# A minibinder against a Bacteroidales Knr4/Smi1-like protein

The binder covered a surface of helices and loops on a Knr4/Smi1-like domain-containing protein from Bacteroidales. Aromatic side chains lay there beside acidic ones, and both ends of the target chain joined the site.

Target sequence: MIGTPASDEQVLCAEQELGVKFSSDYIDFIKNFGTAYAGMMINALDGNENVVEETKSLREVHPEVTDTYVISDDGSGNPIMINSKGEVEIYYHDSDAEIKTIAPSLEQYIEDNFPEW

Starting binder, 82 residues: LSKSRFRFMVLLAKVQVHFIVKEVIQDEKLAKEYMDILKNSDDLNKILYIIQQVLKEKNITKEQREYAEFVEKNIKELIKEQ

Predicted complex (target, then binder):
């Protein structure tokens, strides 16, 4: 079952609260599904572990992280984020705060991973 | 922009159909066959056919039927935009 689809007003409020601009593919995803699985659990604006709460939690521990938002994790506690360019990144906070790009966009991530489901 | 969004909407439709197939189609071989089609094709008529088979399942719940009808409607709208 998919989550609760986000509204345009909810998207705008979340962007203002986090000081970011969501990428258009993330907006399309959350407006169609809300929180849903697409190769990983992608957190939207619904529920307790939503993108706003998860991003704030990361920034409390790592205040240098200011231009990304946390949409998922790798199952090992490493956040997966989207940056201001729309790239999907993983934050290895246990490995000297290393950030790696795992896809050029959320759309590309889903497209690349869908055949493996 | 409109063409790029269309392509992504087709991908999301495939994702929606994939998950409802997994929930509703109890025949594991048939479910895998449908999911393999979704992985290998962007043909909206094939995608539409699959969601229509889901809607024919006798064990589909009211909530699953409502969701599948929503997905079917979205796919039909995408076909009109082709």

The binder's first helix lay across target Phe29, Phe33, Ile110, Phe114 and Trp117, with arginines meeting target Asp28, Glu107 and Glu111. Helix 2 reached the target's C-terminus, and helix 4 its N-terminus. All structures and binding outcomes here were computed, and none was measured. Each round altered the running best, and residues belong to the binder unless assigned to the target.

## Round 1: R5M, F8N, L38K, Y67V

Arg5 formed a salt bridge with target Asp28, and Phe8 lay against target Asp25, Asp28, Glu107 and Ile110. Leu38 grazed target Phe114, while Tyr67 met target Ile2.

The variant came out behind in the prediction. The pose shifted, and Met5 and Val67 made no lasting contact. Asn8 hydrogen-bonded to target Asp28 and Lys38 to the target backbone, apparently too little to repay the lost salt bridge and aromatic packing.

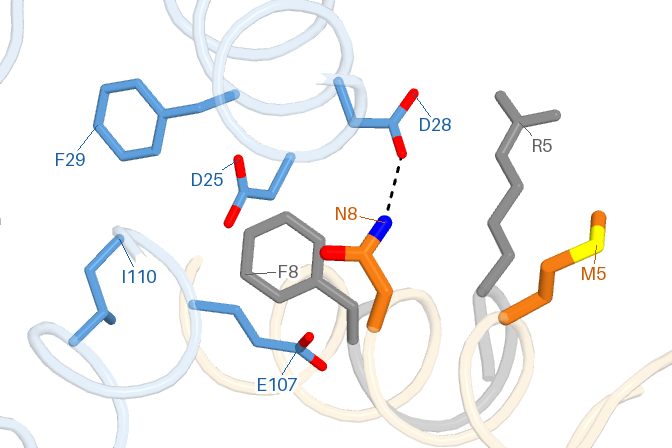
F8N and R5M, with old side chains gray, new ones orange, and target Asp25, Asp28, Phe29, Glu107 and Ile110 blue. Throughout, dashed lines are the polar contacts of just the one model drawn; the discussion ignores those that don't recur across predictions.

## Round 2: H18Y, F19G, I25V

In helix 1, His18 touched target Phe114 and Trp117, and Phe19 touched target Tyr37 and Trp117. Ile25, in a loop, had no steady partner.

Predicted binding was greatly improved, and this became the running best. Tyr18 kept both aromatic contacts and hydrogen-bonded to the backbone of target Trp117, while Lys39 gained target Phe114. Gly19 and Val25 made no steady contact. The added bond may have helped, as may the removal of bulk at position 19, but their effects could not be separated.

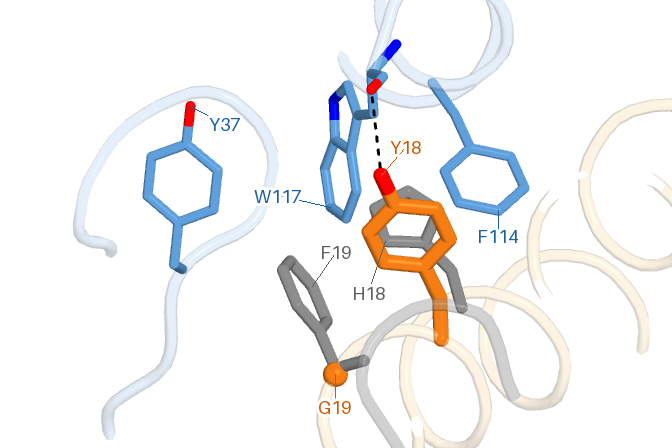
H18Y and F19G beside target Tyr37, Phe114 and Trp117.

## Round 3: R5P, F8V, K39R

Arg5 and Phe8 engaged the acidic patch around target Asp28, while Lys39, in helix 2, rested on target Phe114, Pro115 and Trp117.

These substitutions were predicted to diminish binding sharply. No reliable pose emerged, so the loss of a charge pair and a broad ring is only a possible explanation.

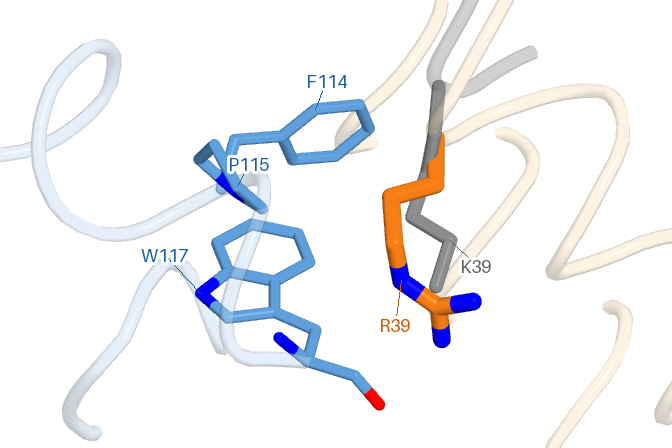
K39R with target Phe114, Pro115 and Trp117.

## Round 4: R7F, L12V, E63I

Arg7 paired with target Glu111, Leu12 sat against target Asp28, Phe29 and Phe33, and Glu63 brushed target Ile2.

The design fell far behind in the prediction. Phe7 and Ile63 found no partner, Val12 kept only the two phenylalanines, and Val15 lost target Phe33. The missing salt bridge and valine's shorter reach probably both contributed.

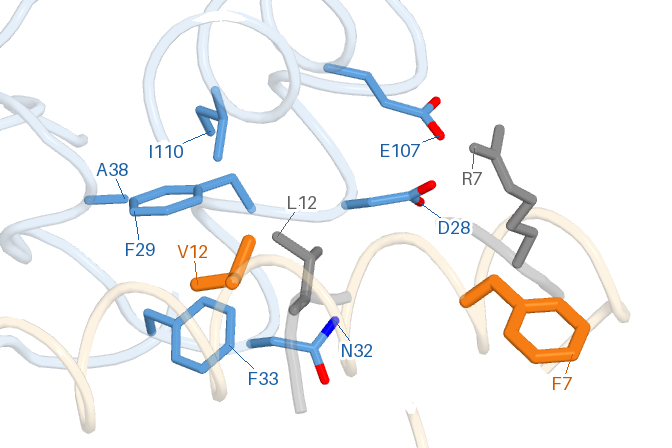
L12V and R7F near target Asp28, Phe29, Phe33 and Glu107.

## Round 5: K14R, Y18H, K62P

Lys14 touched target Phe114, Tyr18 engaged target Phe114 and Trp117, and Lys62, in helix 4, had no steady target contact.

Predicted binding was reduced. Arg14 and His18 both touched target Phe114, but Leu11 and Lys39 lost it, and position 18 lost target Trp117. Pro62 made no contact, though proline may have disturbed its helix.

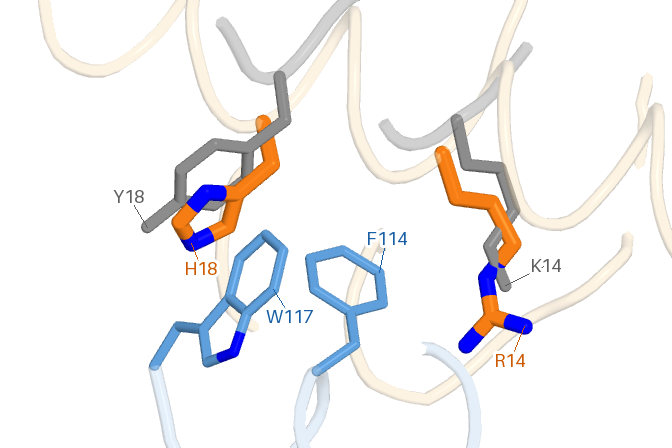
Y18H and K14R beside target Phe114 and Trp117.

## Round 6: L12Y, E63G, Q64S

Leu12 lay on target Asp28, Phe29 and Phe33. In helix 4, Glu63 skimmed target Ile2 and Gln64 had no partner.

The prediction put this variant far behind. Tyr12 kept the phenylalanines and hydrogen-bonded to the backbone of target Tyr37, while Gly63 and Ser64 made no contact. The binder shifted and lost the Arg5 and Arg7 salt bridges, perhaps to accommodate the larger ring.

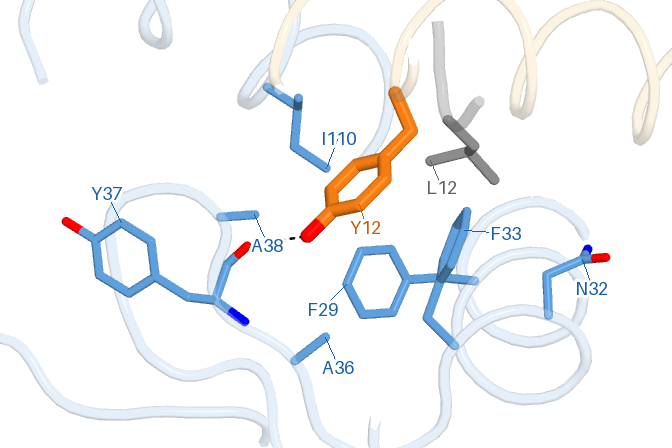
L12Y among target Phe29, Phe33, Tyr37 and Ile110.

## Round 7: L12F, L38M, N74Q

Leu12, on the target's phenylalanine pair, changed along with Leu38, at the edge of target Phe114, and Asn74, which hydrogen-bonded to target Asn32.

Predicted binding was strongly reduced. Phe12 kept the pair and reached target Ile110, Met38 stayed marginal, and Gln74 traded its bond for contact with target Phe33. Val15 and Lys39 both lost packing, suggesting that extra bulk unsettled the fit elsewhere.

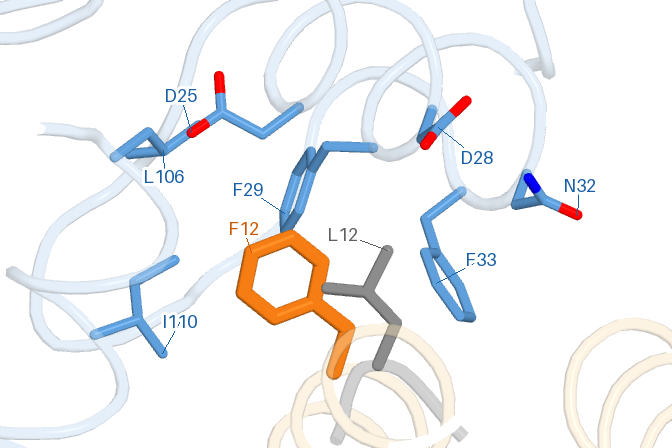
L12F with target Phe29, Asn32, Phe33 and Ile110.

## Round 8: F8N, L12M, Q16I

Phe8 covered target Asp25, Asp28 and Glu107, a helical turn from Leu12 on the phenylalanine pair. Gln16 touched target Phe33 and hydrogen-bonded to the backbone of target Asn32.

This set was predicted to diminish binding greatly. Asn8 retained only target Glu107. Met12 and Ile16 both reached target Phe29 and Phe33, but isoleucine's side chain cannot hydrogen-bond. The new greasy contacts apparently could not replace the ring and the polar link.

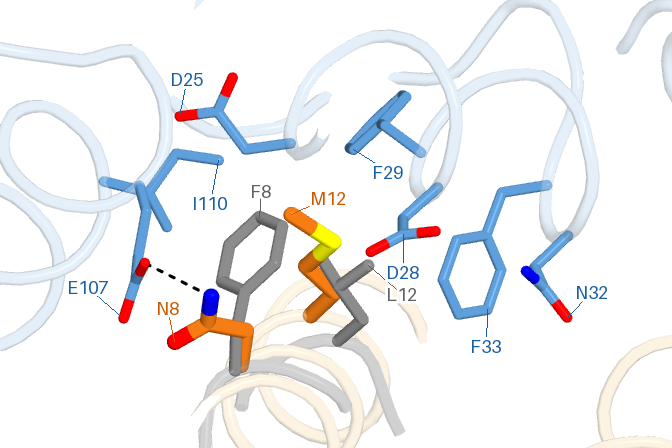
L12M and F8N near target Asp25, Phe29, Phe33 and Glu107.

## Round 9: R7N, V15L, Y67F

Arg7 bridged to target Glu111, Val15 nestled among target Phe33, Phe114 and Trp117, and Tyr67 rested on target Ile2.

The variant came out far behind in the prediction. Asn7 lost the bridge, Leu15 exchanged target Phe33 for Ile110, and Phe67 added target Met1. Leu11 and Lys39 lost target Phe114, so crowding by the longer leucine may have compounded the missing charge.

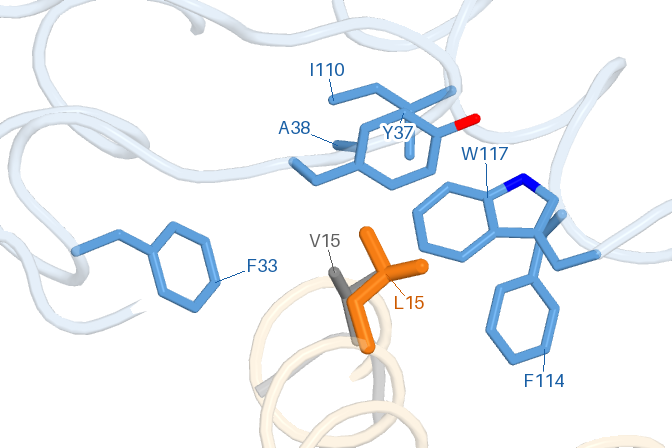
V15L among target Phe33, Ile110, Phe114 and Trp117.

## Round 10: V15P, Q16M, F70K

Val15 and Gln16 shared target Phe33, while Phe70, in helix 4, lay on target Pro5 and Asn32.

Predicted binding was much reduced, and the binder could not be placed with confidence. Proline lacks the backbone hydrogen that a helix needs, so Pro15 may have distorted helix 1.

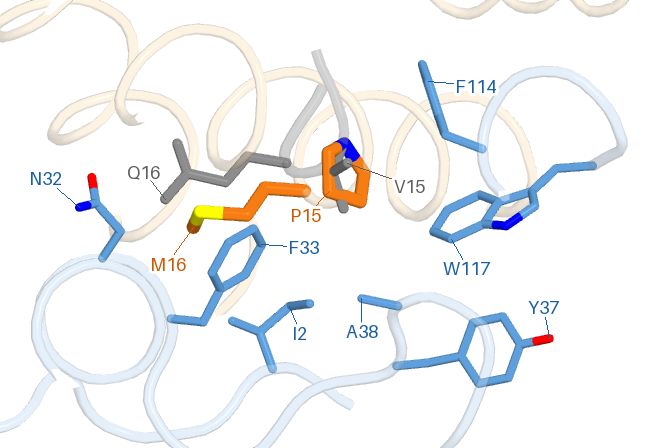
V15P and Q16M, laid onto the earlier design's pose, with target Asn32, Phe33, Phe114 and Trp117.

## Round 11: M9L, K14R, V17T, E81A

Met9 touched target Asp28 and Lys14 touched target Phe114. Val17 and Glu81 had no steady target contact.

The combination was predicted to boost binding and replaced the round 2 design as the running best. Leu9 and Arg14 kept the same partners, and Thr17 and Ala81 gained none. The contacts did not explain the gain.

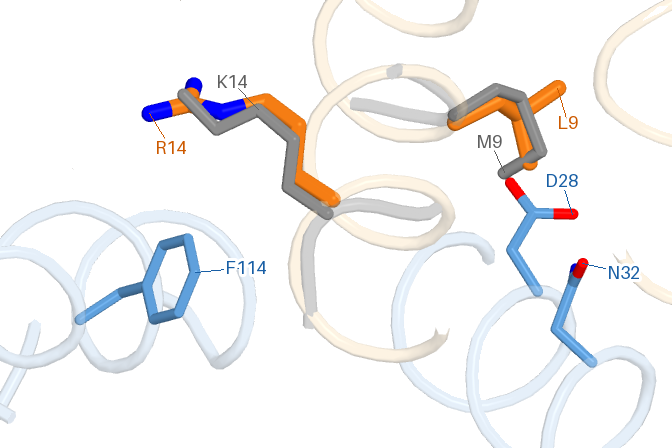
M9L and K14R with target Asp28, Asn32 and Phe114.

## Round 12: Q16V, L38I, K39S, F70Q

Gln16 and Phe70 both engaged target Asn32, and Leu38 grazed target Phe114. Lys39 stretched along target Phe114, Pro115 and Trp117, hydrogen-bonding to the tryptophan's backbone.

In the prediction, the design dropped far behind. Ser39 reached only target Pro115, Val16 only target Phe33 and Gln70 only target Pro5, while Ile38 stayed marginal. Serine was probably too short to span the target's tail, and valine could not supply glutamine's hydrogen bond.

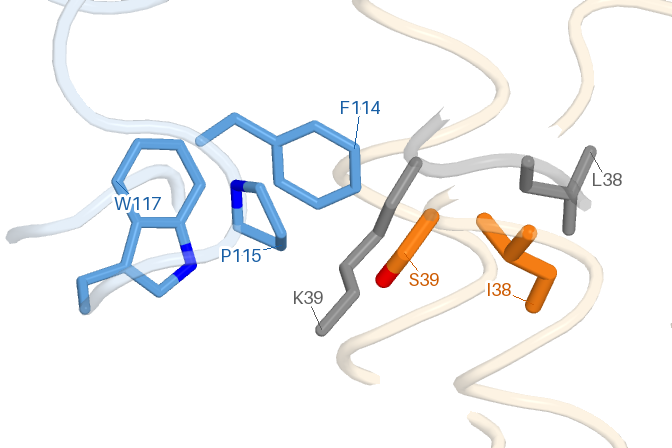
K39S and L38I beside target Phe114, Pro115 and Trp117.

## Round 13: Q16L, Y18L, I20F

Gln16 bonded to the backbone of target Asn32, Tyr18 lay on target Phe114 and Trp117, and Ile20 brushed target Met1.

Predicted binding was sharply reduced. Leu16 and Phe20 reached target Ile2, but the hydrogen bond vanished and Leu18 kept only target Phe114. Leucine seemed a poor stand-in for either an amide or a flat ring.

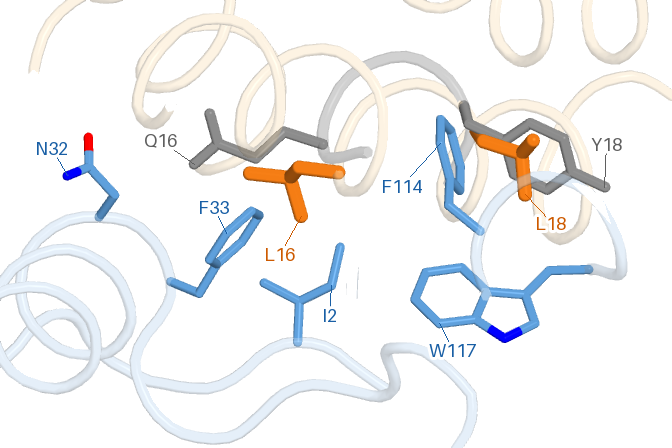
Q16L and Y18L with target Ile2, Asn32, Phe33, Phe114 and Trp117.

## Round 14: L11N, E23W, L38Y

Leu11 fitted against target Ile110, Glu111 and Phe114, Glu23 touched target Met1, and Leu38 skimmed target Phe114.

The variant came out far behind in the prediction, without a trustworthy pose. Placing polar asparagine against a largely hydrophobic patch could have been costly, as could the two bulky additions.

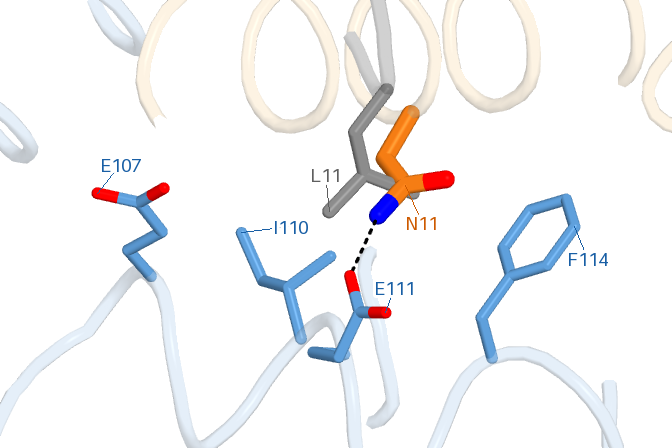
L11N near target Glu107, Ile110, Glu111 and Phe114.

## Round 15: L38R, Y67V, F70Y

Leu38 bordered target Phe114, Tyr67 covered target Met1 and Ile2, and Phe70 met target Pro5 and Asn32.

Together these were predicted to diminish binding greatly. Arg38 settled against target Phe114, Val67 kept both partners, and Tyr70 hydrogen-bonded to the backbone of target Asn32. Gln16 lost its own bond there, possibly through competition, and Val15 lost target Phe33.

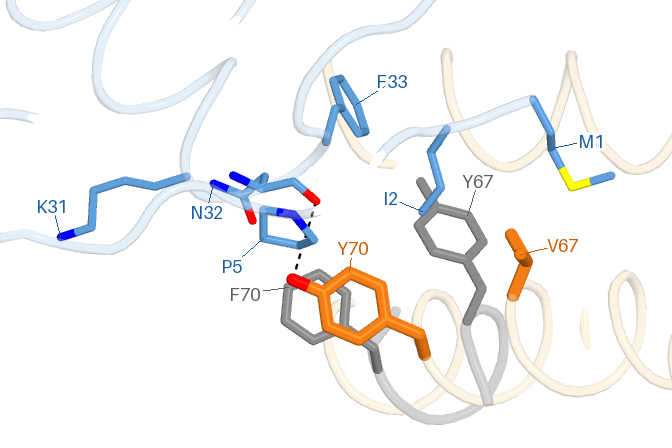
F70Y and Y67V with target Met1, Ile2, Pro5 and Asn32.

## Round 16: Q16K, Y18Q, F70E, N74E

Gln16, Phe70 and Asn74 converged on target Asn32, while Tyr18 lay against target Phe114 and Trp117.

Predicted binding was heavily reduced. Lys16 kept only target Phe33, Gln18 engaged only target Phe114, and neither glutamate made contact. Added carboxylates probably suited this acidic target poorly, and a new salt bridge from Arg14 to target Glu111 did not compensate.

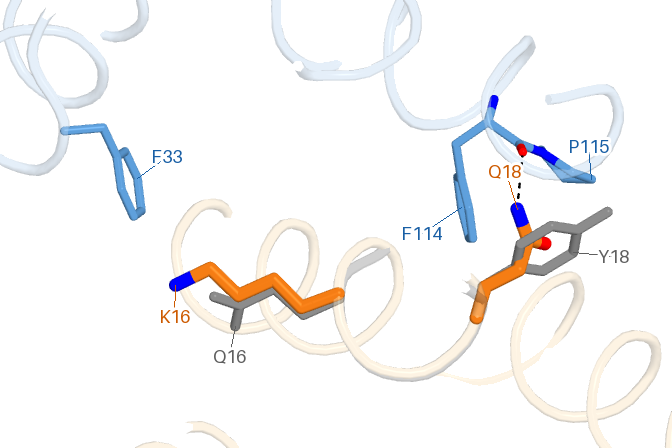
Y18Q and Q16K, with the old binder laid onto the new pose, beside target Phe33, Phe114 and Pro115.

## Round 17: A13H, Y18H, F70K

Ala13 had no steady partner, Tyr18 touched target Phe114 and Trp117, and Phe70 touched target Pro5 and Asn32.

The variant came out ahead in the prediction and became the running best. His13 reached target Phe33, His18 kept both aromatic partners, and Lys70 hydrogen-bonded to the backbone of target Gly3. Gln16 moved its bond to the backbone of target Tyr37, and Lys39 bonded to that of target Pro115. These additions plausibly outweighed packing lost by Leu12 and Val15. Y18H and F70K had each appeared in a rejected variant, so their company evidently mattered.

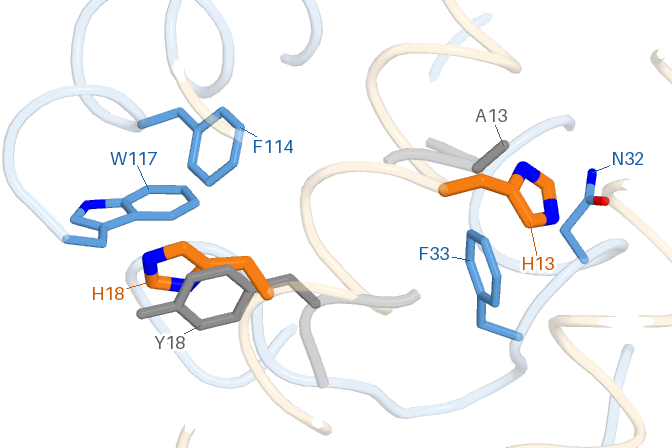
Y18H and A13H with target Asn32, Phe33, Phe114 and Trp117.

## The final design

The round 17 design was the best overall, with a confidently modelled interface and predicted binding greatly improved over the start. It carried M9L, A13H, K14R, V17T, F19G, I25V, F70K and E81A, with position 18 back at histidine.

Final sequence: LSKSRFRFLVLLHRVQTHGIVKEVVQDEKLAKEYMDILKNSDDLNKILYIIQQVLKEKNITKEQREYAEKVEKNIKELIKAQ

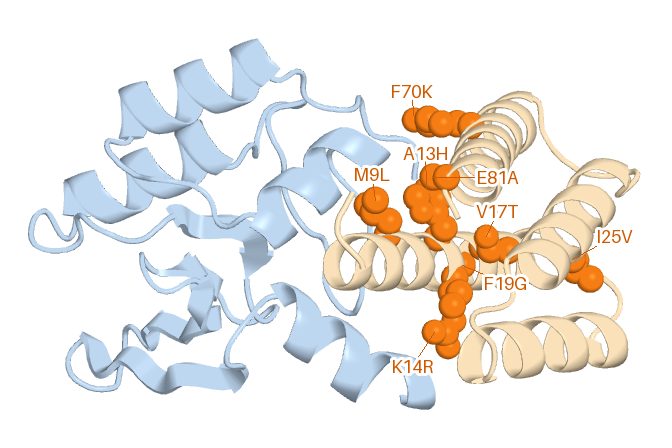
The final complex, with the target pale blue, the binder pale orange and side chains that differ from the start as orange spheres.

## What this target wants

Substitutions always came in groups, so preferences at single positions remain inferences. The predictions favored a first helix with modestly sized aliphatic side chains on the hydrophobic centre: Leu11 on target Ile110 and Phe114, Leu12 on target Phe29 and Phe33, and Val15 on target Phe114 and Trp117. At the acidic edge they favored the Phe8 ring, with Arg5 and Arg7 paired to target Asp28 and Glu111.

At the target's C-terminus, they favored histidine or tyrosine at position 18 and the long Lys39, while position 19 needed no ring. Gln16 and Lys70 supplied hydrogen bonds to the target backbone, His13 added packing on target Phe33, and Tyr67 covered the target's N-terminus.

The predictions disfavored variants that put proline in a helix, removed either salt-bridging arginine, replaced Leu12, Val15 or Gln16, made position 11 polar, or added acids at positions 70 and 74.